The target was an ASCH domain-containing protein from a Verrucomicrobiota bacterium: MRTFLRRSKDATLAFTARVASNRWLKGIGEMTELSIDTKRRRVRVRLELLGEAEPIEVDITKYSLKNKESAARLTIEEATASREWLAVALREFVVGRTIDLPAKAGTLLKLLT

The starting design was a 72-residue minibinder: SELRELARLFRSRRDRRRVFVILRLVSIIAAALGEAGDEDADESVEYVERRARRIARRFGRRMERFVRRHAS

Computed backbone of the complex, before any changes:
């Protein structure tokens, strides 16, 4: 029962993120696959960019998410990519770094009132 | 070294553009993952885009500092 709700939420988040990505990519390329598995904490992405013959694949194989009062802390712990230049960039700028995800404005208002 | 190879990538306008594209997409995914951990999450596209923009600026600033440090 809880597994069904999690899978539905995962699918909705993946759809929303893919739509947002494709709006941003308009004229540049297309995200052809996005899957989010919050139980296993994995994400898989497939991209097709204009001017690139081969698709680009990114696989977040491990992440952690810690929720605190009014914020969340996300750490992408392991990621692989189908292109070496991308794998290097992910390792240098993304992997192992904590991202603070601020609370939504509506949630913060509830806490203050 | 990996750092020298990365600095070489940032010399090319095309390769810098490719790196920024991918890191922006990682930012959108990170924003969505933040929604997955919040029981009261707003899953609208506009909200994810706004959150992702903030994350992308952080990555962008980090990359700019890296480029300045290793430009020679």
């Amino acid at each position: 029962m809880r597994t069904f709700l999690r899978r539905s939420k995962d699918a909705t988040l993946a759809f929303t993120a893919r739509v947002a990505s494709n709006r941003w990519l308009k004229g540049i390329g297309e995200m052809t696959e996005l899957s989010i598995d919050t139980k296993r904490r994995r994400v898989r992405v497939r991209l097709e960019l204009l001017g690139e013959a081969e698709p680009i694949e990114v696989d977040i194989t491990k992440y952690s998410l810690k929720n605190k009062e009014s914020a969340a802390r996300l750490t992408i712990e392991e990621a692989t990519a189908s292109r070496e230049w991308l794998a290097v960039a992910l390792r240098e700028f993304v992997v192992g770094r904590t991202i603070d995800l601020p609370a939504k404005a509506g949630t913060l208002l509830k806490l203050l009132t | 070294s990996e750092l020298r190879e990365l600095a070489r990538l940032f010399r090319s306008r095309r390769d810098r553009r490719r790196v920024f594209v991918i890191l922006r997409l990682v930012s959108i995914i990170a924003a969505a993952l933040g929604e997955a951990g919040d029981e009261d999450a707003d899953e609208s596209v506009e909200y994810v885009e706004r959150r992702a923009r903030r994350i992308a600026r952080r990555f962008g600033r980090r990359m700019e500092r890296f480029v300045r440090r290793h430009a020679s």

The site was a broad hydrophobic surface of helices and strands with charged edges. Binder helix 2 ran through its middle, setting I22, L25, I29 and L33 against target residues including M31, L34, V43, L47, L74 and L86. Helix 1 covered the target from W85 to F93, helix 3 reached from target T16 and R23 to I99 and F93, and the loop before helix 3 passed target K9.

All structures were computed, and every effect on binding is a call from a prediction model's assessment of the interface, with nothing measured. Each round started from the best design so far, the template.

## Round 1: L6M, L25A, F59Q

Together, L6M, L25A and F59Q came out level with the template in the prediction. In helix 1, M6 kept target E92 and F93 but let go of V88 and A89. In helix 2, A25 retained only target L47 from the leucine's broad patch, and in helix 3, Q59 left target V94 and just grazed I99. New contacts from binder R17 to target I28 and the L50 backbone may have offset the lost packing. The template stayed.

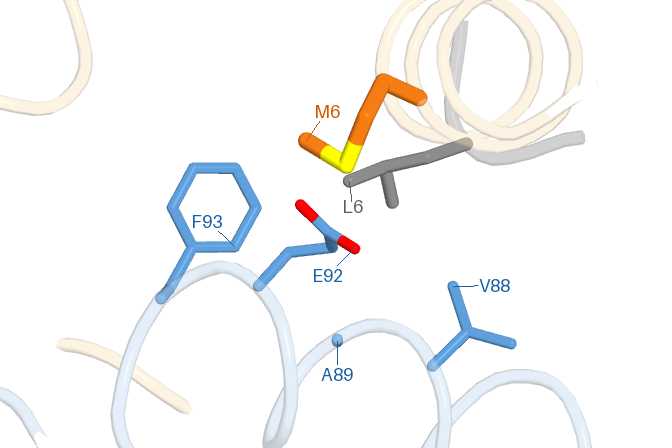
L6M beside target V88, A89, E92 and F93, with the old side chain gray, the new one orange and target residues blue. Only one of the repeated predictions is pictured each time, with dashes for its possible hydrogen bonds; only those that persist from model to model count as bonds in the text.

## Round 2: E49Q, F66I

The calculation strongly disfavored E49Q with F66I, both in helix 3. In the template, E49 formed a salt bridge with target R23, and F66 lay against target F93. The variant could not be placed reliably, so its contacts cannot be read. Losing the charge, the aromatic pairing or both may have been responsible.

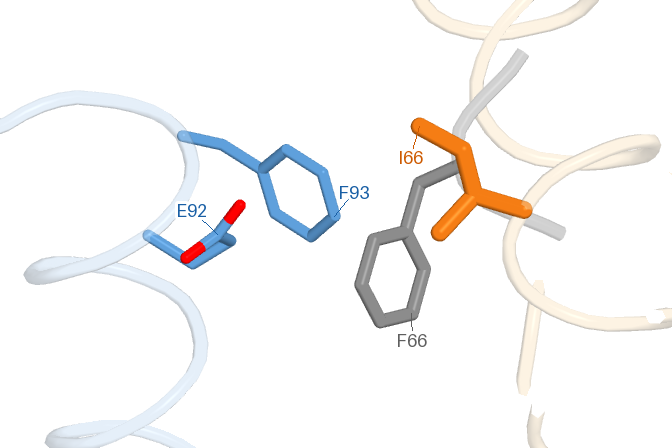
F66I near target E92 and F93, with the variant laid onto the earlier design's pose.

## Round 3: D38L, R58Q

With D38L and R58Q, predicted affinity rose sharply. Loop residue D38 had made a backbone hydrogen bond to target K9, which L38 only brushed. In helix 3, R58 had skimmed target I99 and D100, while Q58 had no persistent partner. These contacts do not explain the gain, and neither change can be credited alone. Both were carried into the new template.

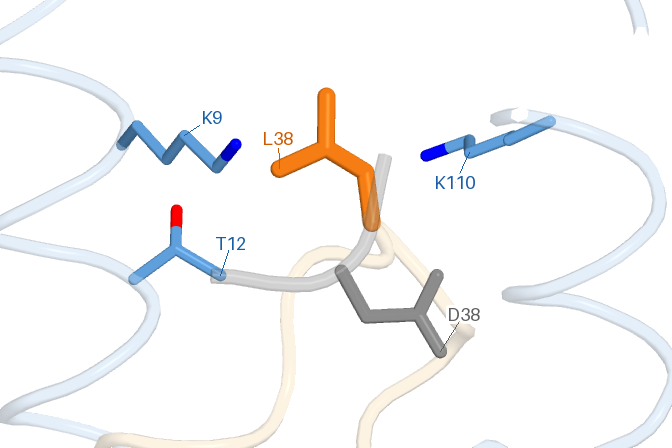
D38L near target K9, T12 and K110, with the old binder laid onto the new pose.

## Round 4: R24W, L25Y, E35D

The helix 2 changes R24W, L25Y and E35D came out behind in the prediction. The new tryptophan kept contact with target W24 and added target L25, while the tyrosine held the leucine's partners and hydrogen-bonded to the backbone of target E30. The shorter D35 lost the salt bridge to target K104. Binder V21, L33 and V45 also lost some packing, suggesting that the bulky rings disturbed the fit elsewhere.

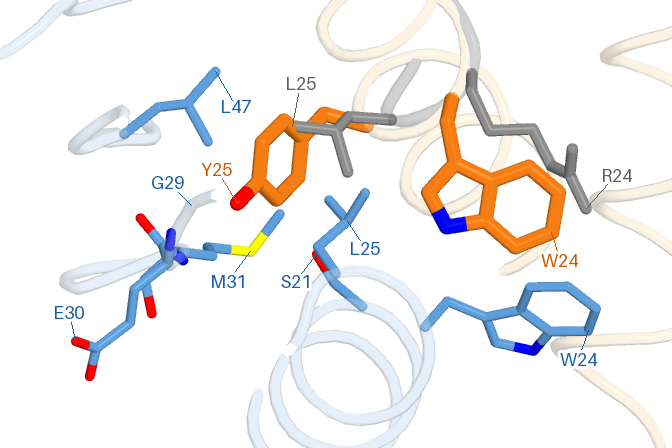
L25Y and R24W among target S21, W24, L25, G29, E30, M31 and L47.

## Round 5: V19G, E39R, Y47Q

Predicted affinity fell steeply with V19G, E39R and Y47Q. Glycine removed the valine's contact with target W85 and may have loosened helix 2. In helix 3, Y47 had rested on target K104 and hydrogen-bonded to its backbone, whereas Q47 merely grazed target G106. Loop position 39 had no lasting contact in either form, making the other changes the likelier causes.

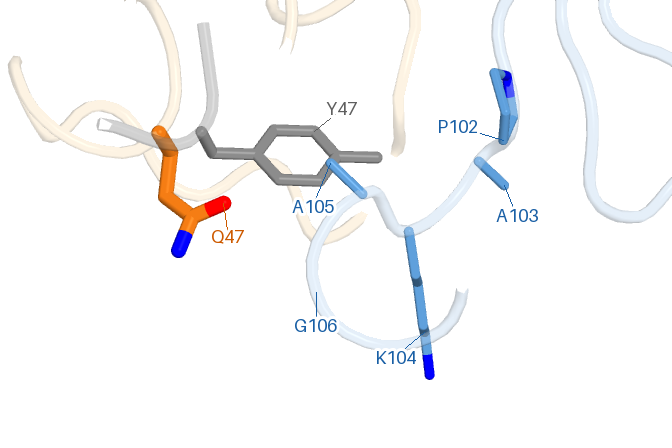
Y47Q beside target P102, A103, K104, A105 and G106.

## Round 6: E2G, A32G, L38A

The combination of E2G, A32G and L38A was heavily disfavored by the calculation. G2 gave up the salt bridge from helix 1 to target R91, and G32 put a flexible residue into helix 2 near target L13. In the loop, A38 recovered the backbone hydrogen bond to target K9, which was evidently not enough. Weaker helices and the lost charge pair are plausible costs.

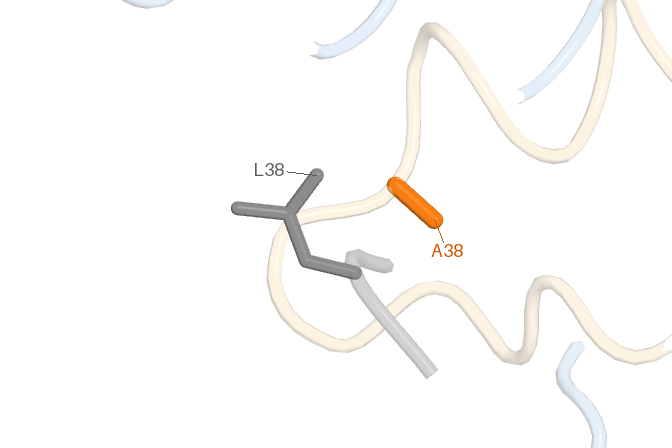
L38A, with the old binder laid onto the new pose and no target residue close enough to draw.

## Round 7: R14E, E35G

R14E and E35G left predicted affinity essentially unchanged. Helix 2 lost its salt bridges from R14 to target E52 and from E35 to target K104, while binder A36 and L38 gained packing against target L13 and A72, respectively. Either those bridges contributed little, as is common for exposed ones, or the loop compensated. Neither change was kept.

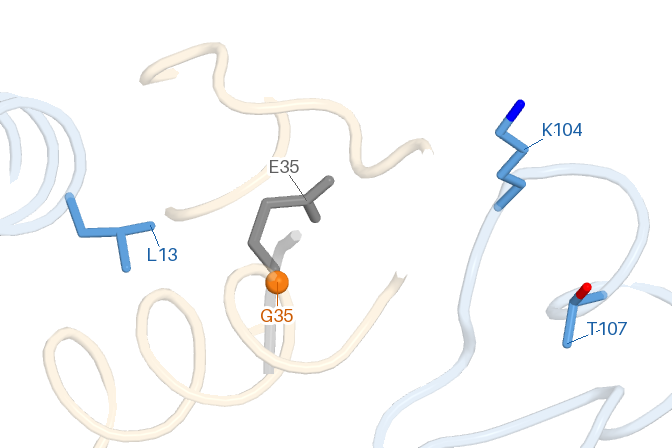
E35G near target L13, K104 and T107.

## Round 8: S12D, V45P

S12D with V45P finished far behind the template in the prediction. Loop position 12 had no regular target partner before or after. In helix 3, V45 had sat against target T16, V19, A20 and R23, and proline kept all but A20. That small difference hardly explains the result. Proline lacks a backbone NH and may have strained the local conformation, though the new charge at position 12 could also have mattered.

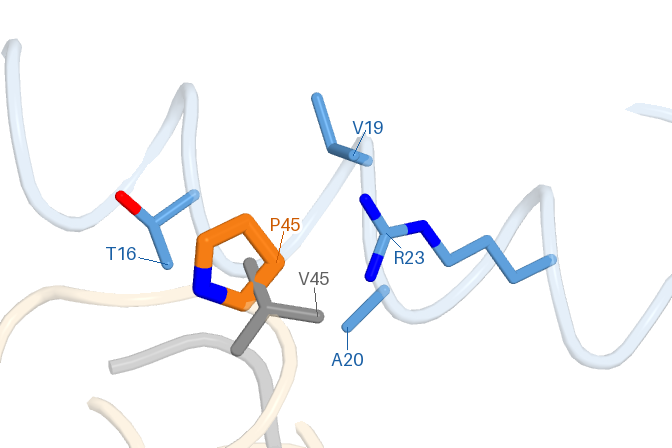
V45P against target T16, V19, A20 and R23.

## Round 9: E49K, R62E

The charge reversals E49K and R62E in helix 3 brought a large fall in predicted affinity. No trustworthy pose emerged. In the template, E49 paired with target R23, which a lysine would be expected to repel. R62 lay close to the like-charged target R97, but it also leaned on that residue and on target F93, hydrogen-bonding to the F93 backbone. As in round 2, the pose was lost when the acid at position 49 was removed, although neither round isolated that change.

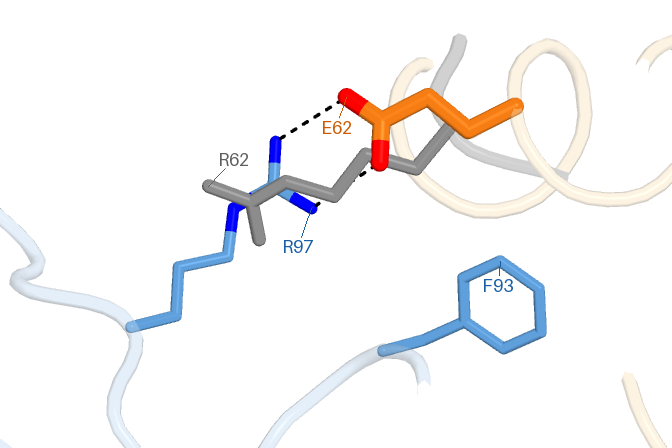
R62E beside target F93 and R97.

## Round 10: R18F, I28V

The calculation disfavored R18F with I28V, both in helix 2. F18 stayed on target W85, added L49 and removed a like-charge approach to R83, but it forfeited the salt bridge to target E52. The smaller V28 kept target A17 and exchanged A20 and S21 for W24. The new hydrophobic contacts apparently did not repay those losses.

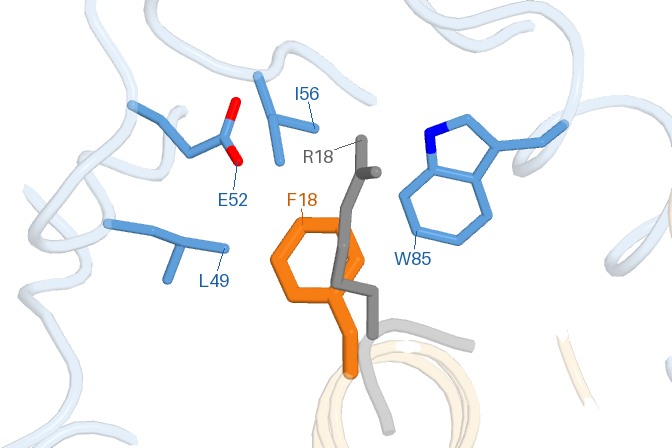
R18F among target L49, E52, I56 and W85.

## Round 11: R18Q, F59K

R18Q and F59K put the design far behind in the prediction. Q18 still lay on target W85, but offered target E52 a neutral hydrogen bond in place of a salt bridge. K59 kept target I99 and reached the F93 backbone while losing V94. Since glutamine at position 59 was tolerated alongside the other changes of round 1, a charge on this hydrophobic patch may have mattered more than the missing ring.

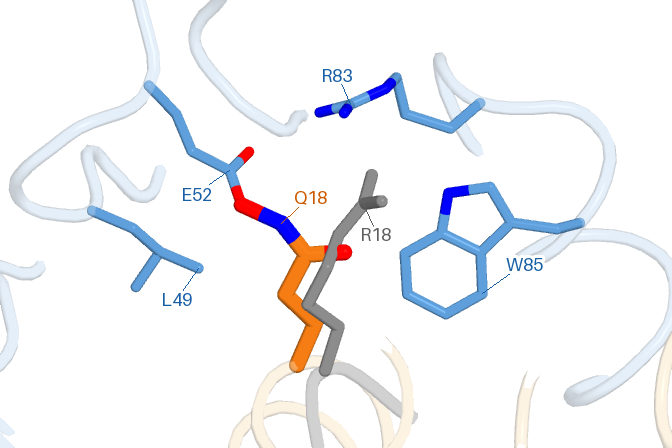
R18Q among target L49, E52, R83 and W85.

## Round 12: F20L, F66L

Predicted affinity dropped sharply with F20L and F66L. In helix 2, F20 had rested against target W24, a contact leucine did not maintain. L66 still met target F93, although binder L23 no longer did. Both changes took a flat ring away from an aromatic partner, which suggests that shape mattered here as well as hydrophobicity.

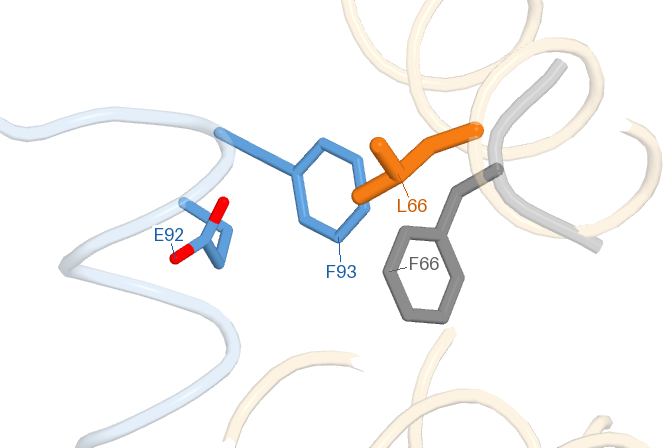
F66L beside target E92 and F93.

## Round 13: L25W, A30L

L25W and A30L, in helix 2, were disfavored by the calculation. Tryptophan kept the leucine's partners and added target E30, while L30 pressed against target L74 and I76 where alanine had made only glancing contacts. Meanwhile, binder V21 lost target W24 and binder L23 lost target F93. As in round 4, extra bulk on the central helix may have unsettled neighboring packing.

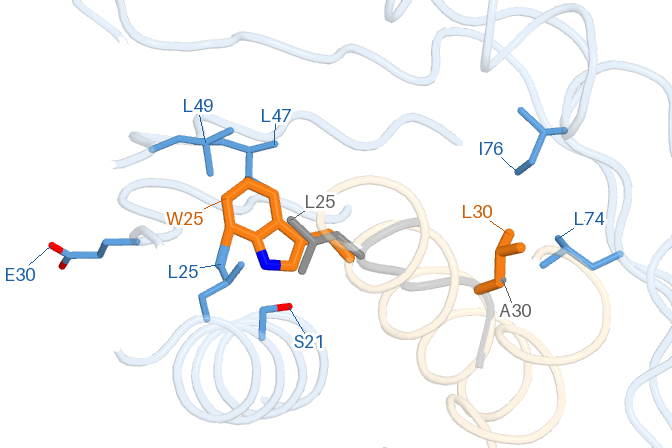
L25W and A30L among target S21, L25, E30, L47, L49, L74 and I76.

## Round 14: E5R, G34M, E43L

E5R, G34M and E43L came out ahead in the prediction. All three positions had previously made little or no target contact. In helix 1, R5 now formed a salt bridge with target E84. Near the end of helix 2, the flexible M34 reached a hydrophobic patch of target A72, L74 and L101. In the loop, L43 settled against target T12 and L13, with a backbone hydrogen bond to T16. Each suited its surroundings chemically, so any could have contributed, and the variant became the template.

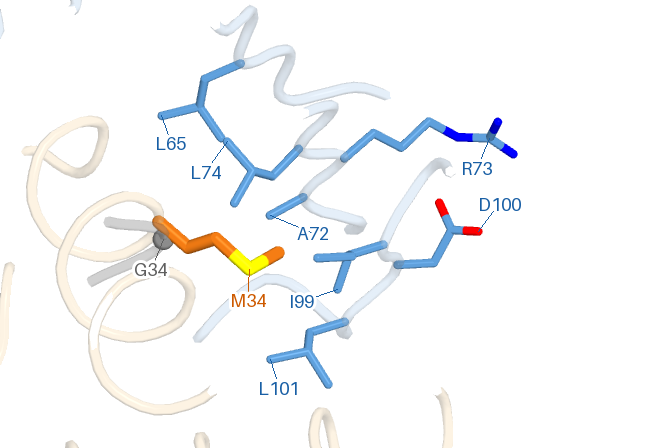
G34M among target L65, A72, R73, L74, I99, D100 and L101.

## Round 15: L3I, A36D

The calculation favored L3I with A36D. Position 3 in helix 1 lost only a faint contact with target E92. In the loop, A36 had offered target K9 a backbone hydrogen bond, whereas D36 formed a salt bridge with it, lay against target T38 and made a backbone hydrogen bond to target N67. The acid beside the lysine is the likelier source of the gain, though it was not tested alone. Both changes were carried forward.

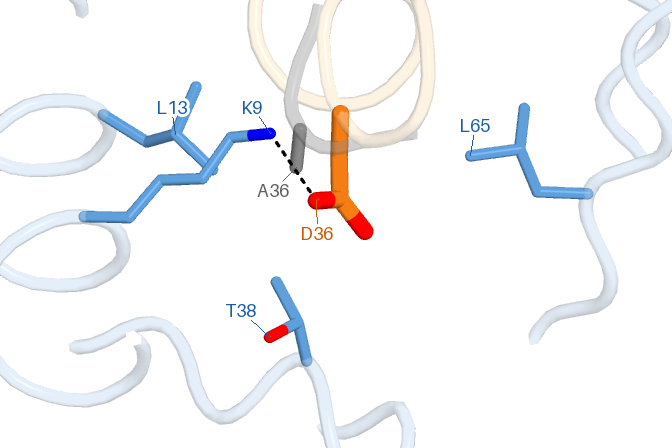
A36D near target K9, L13, T38 and L65.

## Round 16: I28N, V45P, R54P

With I28N, V45P and R54P, predicted affinity fell. N28 traded packing on target A17, A20 and S21 for a hydrogen bond to S21. P45 lost target R23, and P54 scarcely reached target L101, where arginine had covered both L101 and P102. A proline well inside helix 3 probably distorted it, and asparagine seems a poor match for an alanine-lined surface.

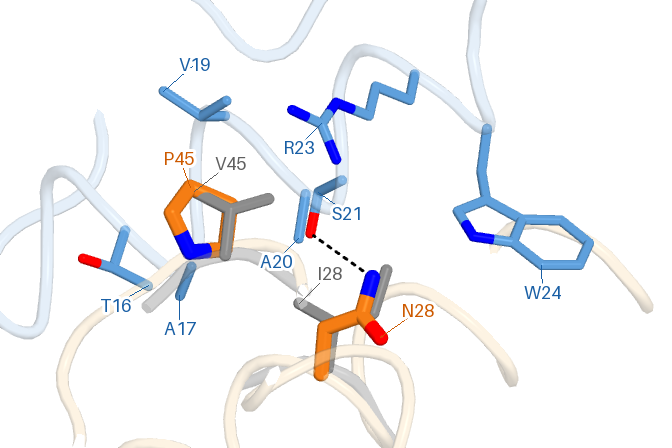
V45P and I28N against target T16, A17, V19, A20, S21, R23 and W24.

## The final design

The best design came from round 15. It carried L3I, E5R, G34M, A36D, D38L, E43L and R58Q, had a confidently modelled interface, and stood far ahead of the start in the prediction.

Its sequence was: SEIRRLARLFRSRRDRRRVFVILRLVSIIAAALMEDGLEDADLSVEYVERRARRIARQFGRRMERFVRRHAS

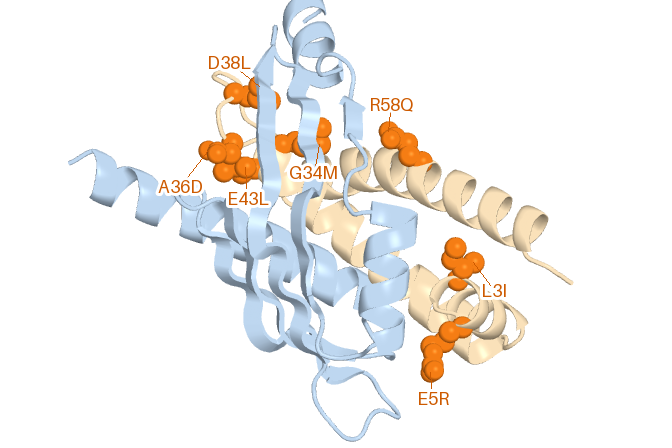
The whole final complex, with the target pale blue, the binder pale orange and side chains that differ from the start as orange spheres.

## What this target wants

The predictions favored a hydrophobic central helix, with binder I22, L25, I28, I29 and L33 across the middle of the site, extended by M34 toward target L74 and L101 and by loop residue L43 toward target L13. Aromatic partners appeared useful too: binder F20 near target W24, F66 on target F93 and Y47 along target K104.

At the rim, the favored designs matched charges, with arginines at binder positions 5 and 18 facing target E84 and E52, and acids at 2, 36 and 49 facing target R91, K9 and R23. The salt bridges from binder R14 and E35 seemed dispensable. Binder L38 and Q58 were strongly favored as a pair, for reasons the contacts did not reveal.

Because changes always came in groups, these preferences remain inferences. On that footing, the predictions argue against large rings at binder position 25, lysine at 59, prolines in helix 3, glycines within the body of helix 2, and removing the charge at 18 or 49.